Researcher: A phenylalanine near the start of a helix marks this site on an acyl carrier protein from Rhodobacterales.

The target is: MWRAFDLTNGTINRASVVEFLEAELGVDLSDVANGDPLFSTGIVDSFALVTLMMYLEQQGGFRINPGDVTLDNFDTIDRIVAFCNRALV

The starting minibinder is: SPEREYEIKRRTLVEKVRRRYPGVSEEKINKLIDKYGLERAIAVFERIREVEEEYERLIEEEEDEEEARRKKAQYLKIIKLILKSLEQ

Computed backbone of the complex, before any changes:
Amino acid sequence: MWRAFDLTNGTINRASVVEFLEAELGVDLSDVANGDPLFSTGIVDSFALVTLMMYLEQQGGFRINPGDVTLDNFDTIDRIVAFCNRALV
Amino acid sequence: SPEREYEIKRRTLVEKVRRRYPGVSEEKINKLIDKYGLERAIAVFERIREVEEEYERLIEEEEDEEEARRKKAQYLKIIKLILKSLEQ
């Protein structure tokens, strides 16, 4: 069984994704729950989304296929974390 | 000087982006630089270029004509989403 803590460079979880969006990209998440839409509401624009992808690739040691860049995978903090957990498996 | 190096990098980024994506105005590129920082903007556009080159290579290597068409359609959809926000 492959375990989620088998990391290459860093940790990907809800807290680290929130910290990256707030601290590095200046996204205001104060009224945003982990299941609230980010991209479809415009809280996270496409440029910020690509920057987040690069952060996730670096932290997880994997490459995100362009075809996986969808709202189903990226439109909430919960979806982003779930996607990364699947990519690490 | 740091100011001269910054200006050279900014102009270089604008030229590269506009050559590859002529629909993206210099004003929009400068707004992205102001919002996210020059170094981050450079890295993001380089990542977009890398994704494009990888897709182009995959399409060229694909011998199944129908599969090559599917990959091209998927690539255009993703690139349109990224560039649409930059062209507004």

How do they meet, numbering along each chain?

Modeller: That phenylalanine, the target's Phe47, lies against the binder's Leu32, Tyr36, Val44 and Phe45. Nearby, binder arginines pair with the target's Glu24 and Glu57. All structures and binding changes here are a model's predictions, and none is measured.

Researcher: Is the R40Q variant expected to keep, gain or lose binding?

Modeller: Likely to keep it. Arg40, in the binder's third helix, forms a salt bridge and a backbone hydrogen bond with the target's Glu24 and rests against Leu25 and Thr51. Glutamine holds none of these, so they seem dispensable in this design. The start remains the incumbent.

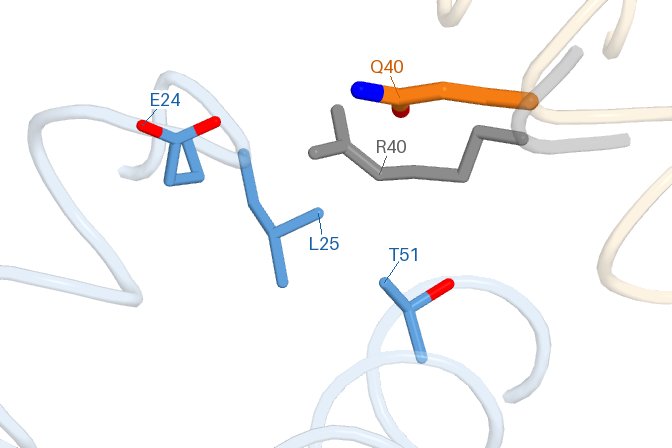
R40Q beside the target's Glu24, Leu25 and Thr51, with the old side chain gray, the new one orange and target residues blue. Dashes in these pictures mark polar contacts in a single prediction; the text goes by what most predictions agree on, which may be fewer bonds.

Researcher: Could Q74D cost the binder some of its grip?

Modeller: No, the predicted grip tightens greatly. Gln74, in the binder's fourth helix, only grazes the target's Gly67, and aspartate has no lasting contact. The target's Phe47 trades the binder's Phe45 for Ile82, suggesting a shifted pose, though that hardly explains so large a gain. This becomes the incumbent.

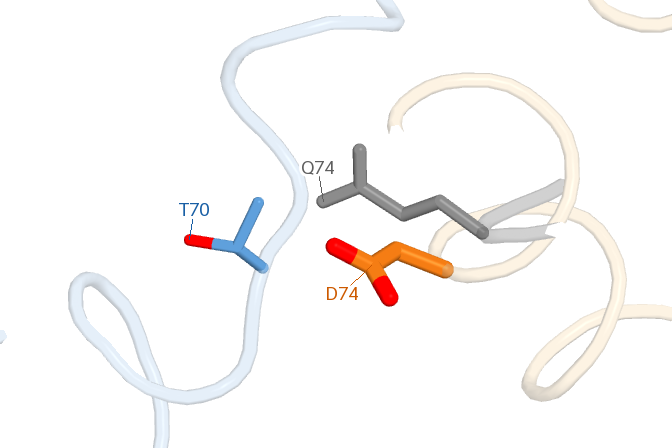
Q74D near the target's Thr70, with the old binder laid onto the new pose.

Researcher: Judge the R40N variant: does binding drop?

Modeller: Yes, it drops sharply in the prediction. The incumbent's Arg40 bridges to the target's Glu24, whereas the shorter, neutral asparagine merely brushes Glu24, Leu25 and Phe47. The binder's Ile82 also leaves the target's Ser46. The charge pair may matter more in this pose.

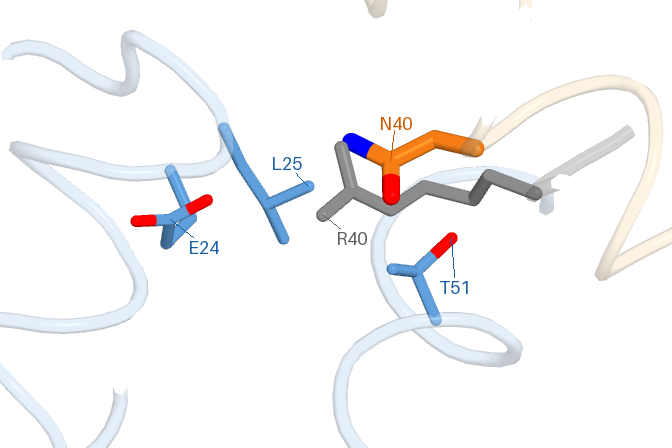
R40N with the target's Glu24, Leu25 and Thr51.

Researcher: Say whether V44H+R47M raises binding.

Modeller: It doesn't; predicted binding falls steeply. In the third helix, the binder's Val44 sits on the target's Phe47 and Val50. Its Arg47 lies along the target's Met53 and Met54, bridges to Glu57 and hydrogen-bonds to the Ile64 backbone. The variant has no reliable pose. Histidine is bulky and polar for that greasy patch, and methionine cannot form a salt bridge, but their effects cannot be separated.

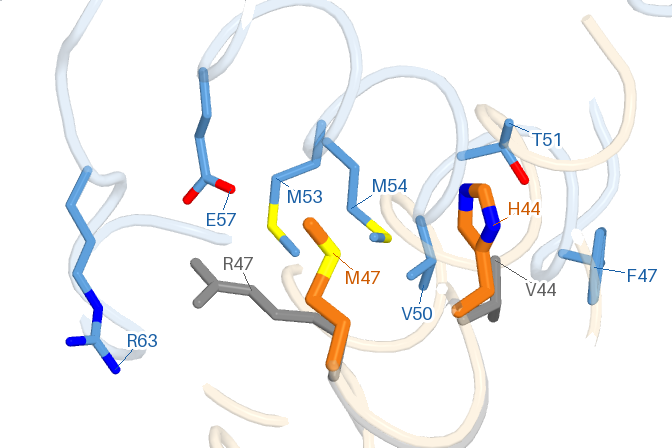
V44H+R47M laid onto the earlier design's pose, with the target's Phe47, Val50, Thr51, Met53, Met54, Glu57 and Arg63.

Researcher: Would the binder bind better or worse after A43R?

Modeller: Much worse, the model suggests. Ala43, in the binder's third helix, just reaches the target's Met54, and with arginine the complex cannot be placed confidently. There is probably little room for a long, charged side chain.

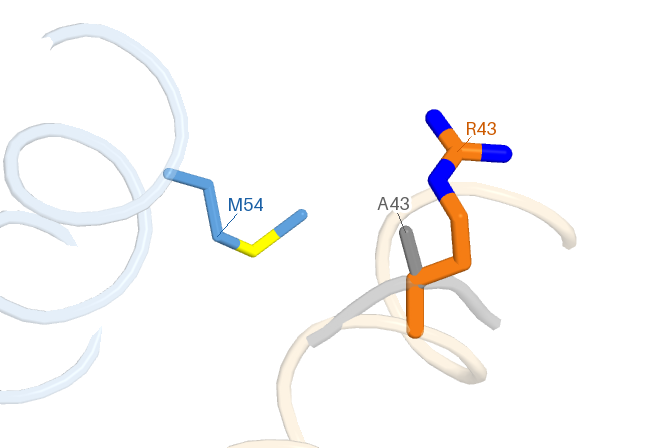
A43R next to the target's Met54.

Researcher: Should I expect I82F to keep, gain or lose binding?

Modeller: Likely to lose it. Ile82, in the binder's fourth helix, nestles against the target's Ser46, Phe47 and Val50. Phenylalanine keeps the first two but misses Val50, and new contacts from the binder's Arg40 and Asp74 do not compensate. A branched side chain seems to fit better than a flat ring.

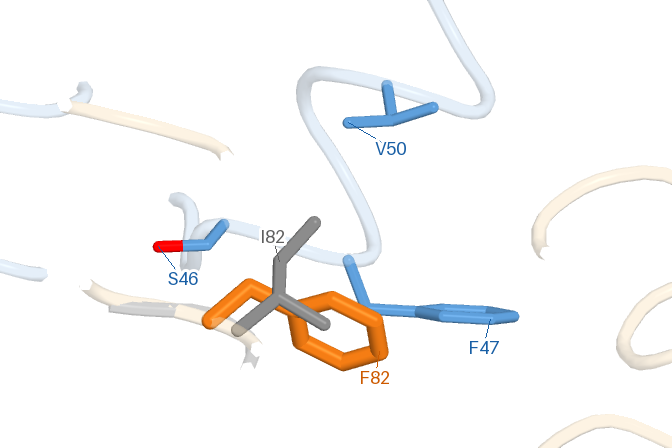
I82F among the target's Ser46, Phe47 and Val50.

Researcher: Could R47H loosen the grip?

Modeller: Yes, the modelled grip loosens a great deal. Histidine still touches the target's Met54 but gives up Met53, the Glu57 salt bridge and the Ile64 hydrogen bond. Arginine's length and charge appear valuable, even with the target's like-charged Arg63 nearby.

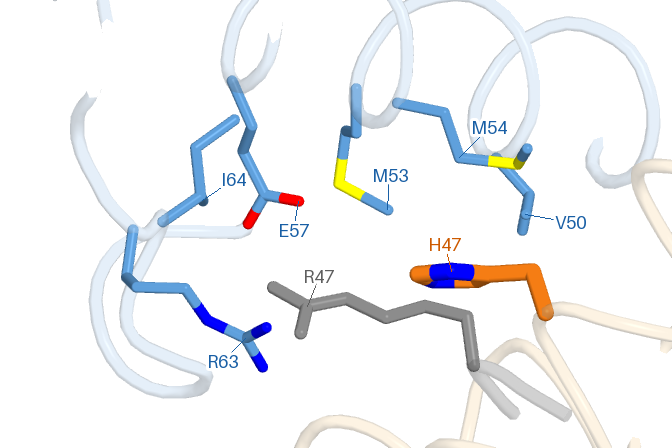
R47H with the target's Val50, Met53, Met54, Glu57, Arg63 and Ile64.

Researcher: Judge Y36E: does binding fall?

Modeller: Yes, it is predicted to fall heavily. Tyr36, in the binder's second helix, leans on the target's Phe47, and the glutamate variant finds no dependable pose. Replacing a ring with a negative charge plausibly hurts twice, uncovering Phe47 and repelling the target's Glu24 and Asp45.

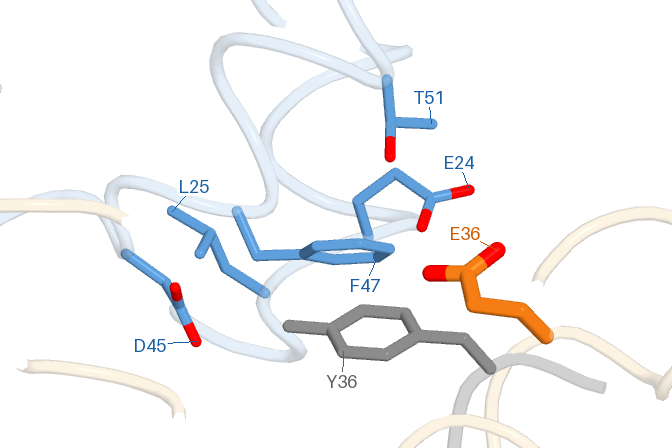
Y36E with the target's Glu24, Leu25, Asp45, Phe47 and Thr51.

Researcher: Say whether Y75L strengthens binding.

Modeller: It doesn't; the computed binding is far weaker. Tyr75, in the binder's fourth helix, reaches the target's Val69 in a loop, while leucine makes no stable contact. The binder's Arg47 picks up the target's Val50, but its Ile82 slips off Phe47. Tyrosine's reach may steady the whole helix against the target.

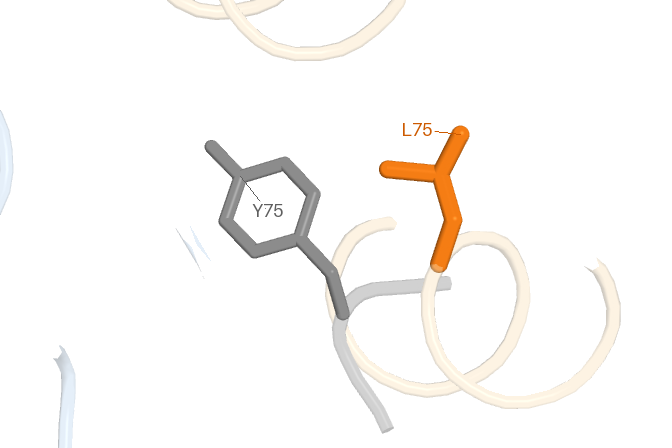
Y75L, with the old binder laid onto the new pose.

Researcher: Would binding be better or worse after R40Q, now with Asp74 present?

Modeller: Far worse, by the prediction. The salt bridge to the target's Glu24 goes, and no convincing pose remains. The starting design tolerates this same mutation, so its cost appears to depend on the rest of the binder.

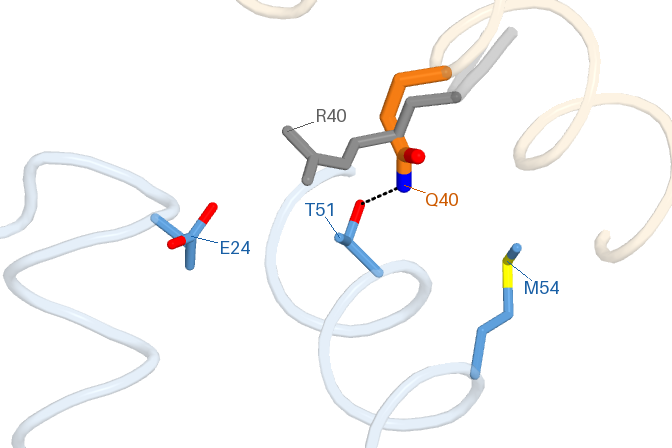
R40Q with the target's Glu24, Thr51 and Met54.

Researcher: Is R40N+L81K expected to keep, gain or lose binding?

Modeller: Likely to gain it. Asn40 replaces the salt bridge with a hydrogen bond to the target's Glu24 and settles against Thr51. In the binder's fourth helix, Leu81 rests on the target's Phe39, while lysine only skims Ser46. The binder's Val44 also gains the target's Met54. Since R40N alone fares badly, the mutations may together allow a different seating. Both enter the incumbent.

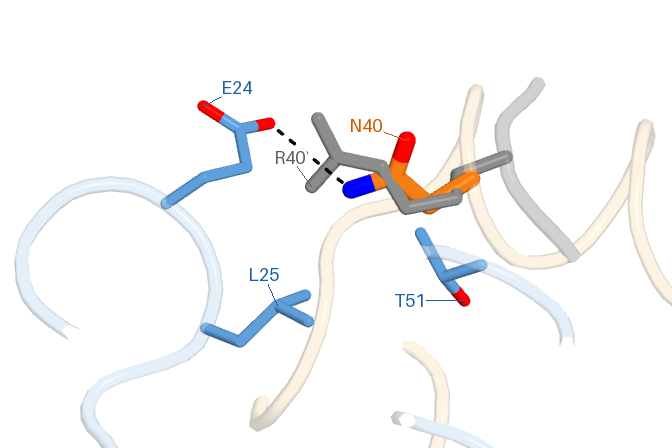
R40N, from this variant, with the target's Glu24, Leu25 and Thr51.

Researcher: Could K71L cost some grip?

Modeller: Yes, the predicted grip weakens drastically. Lys71, in the binder's fourth helix, has no persistent target contact, yet leucine leaves the pose uncertain. The contacts do not explain this.

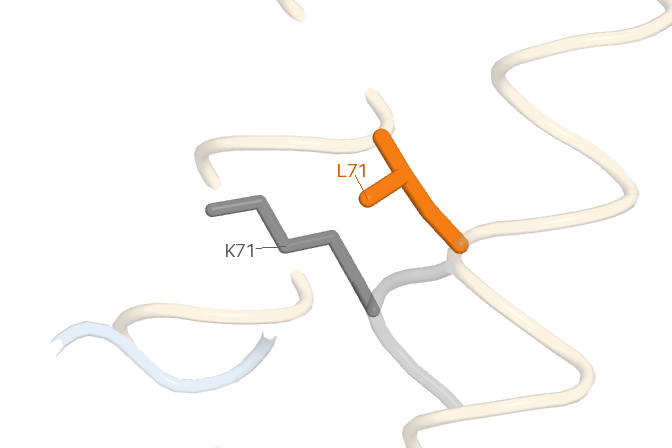
K71L, with no target residue close enough to draw.

Researcher: Judge the R47A variant: does binding drop?

Modeller: Yes, a large drop is predicted. Alanine is too short to cover the target's Met54 and cannot pair with Glu57, and the model has no firm placement for the complex. As with histidine, the loss of reach and charge is the likely cause.

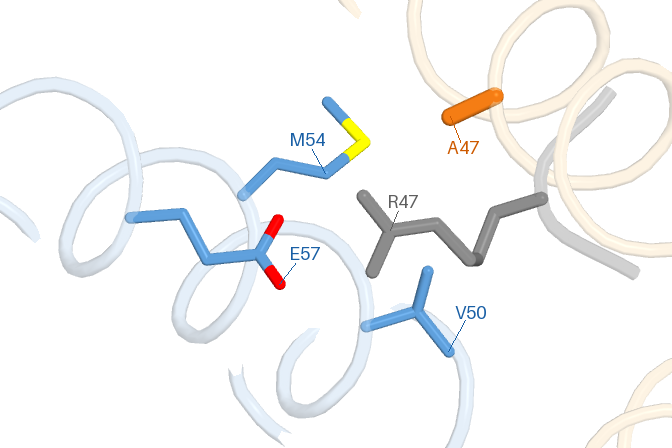
R47A facing the target's Val50, Met54 and Glu57.

Researcher: Say whether L32R raises binding.

Modeller: It doesn't; it lowers modelled binding substantially. Leu32, in the binder's second helix, touches the target's Phe47, and so does arginine. The binder's Phe45 and Arg47 even add contacts, with the target's Phe47 and Val50 respectively. No lost contact accounts for the drop; perhaps burying a charge in this nonpolar cluster is costly.

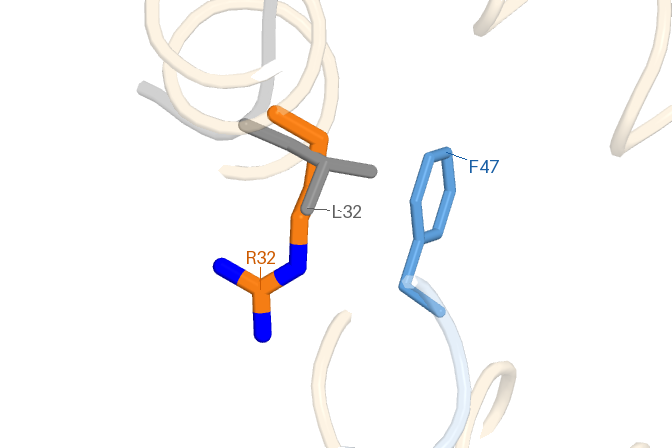
L32R against the target's Phe47.

Researcher: Would the binder do better or worse after K72F?

Modeller: Better, according to the model. Lys72, in the binder's fourth helix, makes no regular target contact, whereas phenylalanine lies against the target's Pro66. Aromatic rings stack well on proline, which probably explains the gain. Phe72 joins the incumbent.

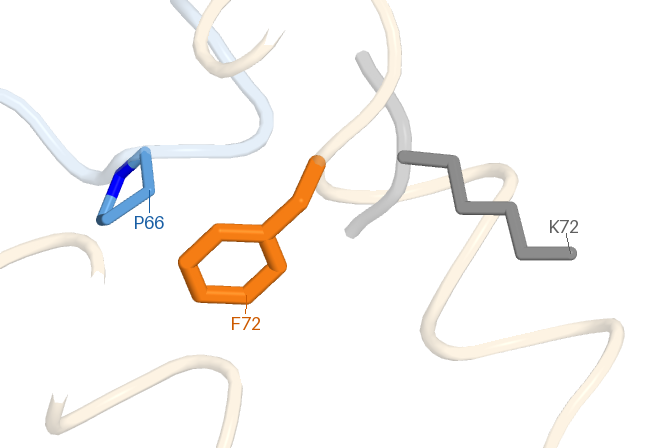
K72F beside the target's Pro66.

Researcher: Is K81L, restoring the leucine, expected to keep, gain or lose binding?

Modeller: Likely to keep it. Either side chain only grazes the target's Phe39 and Ser46, and a new salt bridge from the binder's Glu54 to the target's Arg63 brings no clear benefit. Lysine thus seems unnecessary with Phe72 present, but the incumbent stands.

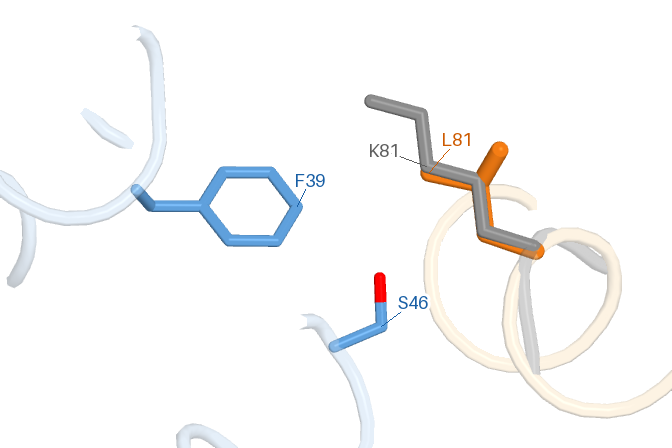
K81L near the target's Phe39 and Ser46.

Researcher: Which design is best overall?

Modeller: The one carrying R40N+K72F+Q74D+L81K. It has a confidently modelled interface and is predicted to bind far better than the start.

Its sequence is: SPEREYEIKRRTLVEKVRRRYPGVSEEKINKLIDKYGLENAIAVFERIREVEEEYERLIEEEEDEEEARRKFADYLKIIKKILKSLEQ

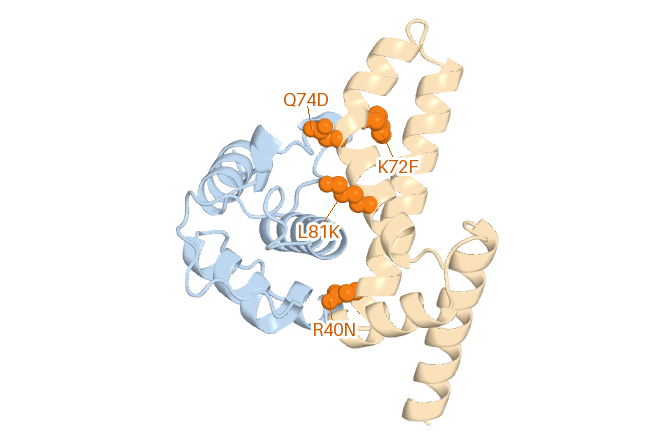
The final complex, with the target pale blue, the binder pale orange and side chains that differ from the start as orange spheres.

Researcher: What does this target want from a binder?

Modeller: The predictions favor nonpolar cover for the target's Phe47, supplied by the binder's Leu32, Tyr36, Val44 and Ile82, with Tyr36 also hydrogen-bonding to the target's Asp45. They favor a long, positive side chain at binder position 47, crossing the target's Met54 to reach Glu57, and a small one at 43. Aromatic rings at binder positions 72 and 75 suit the target's Pro66 and Val69. The target's Glu24 takes a salt bridge or a hydrogen bond from position 40, depending on the rest of the design. Asp74 and Lys71 are favored in the binder for reasons the contacts leave unclear.

The predictions argue against charges at binder positions 32 and 36, arginine at 43, phenylalanine at 82, and shorter side chains at 47 or 75.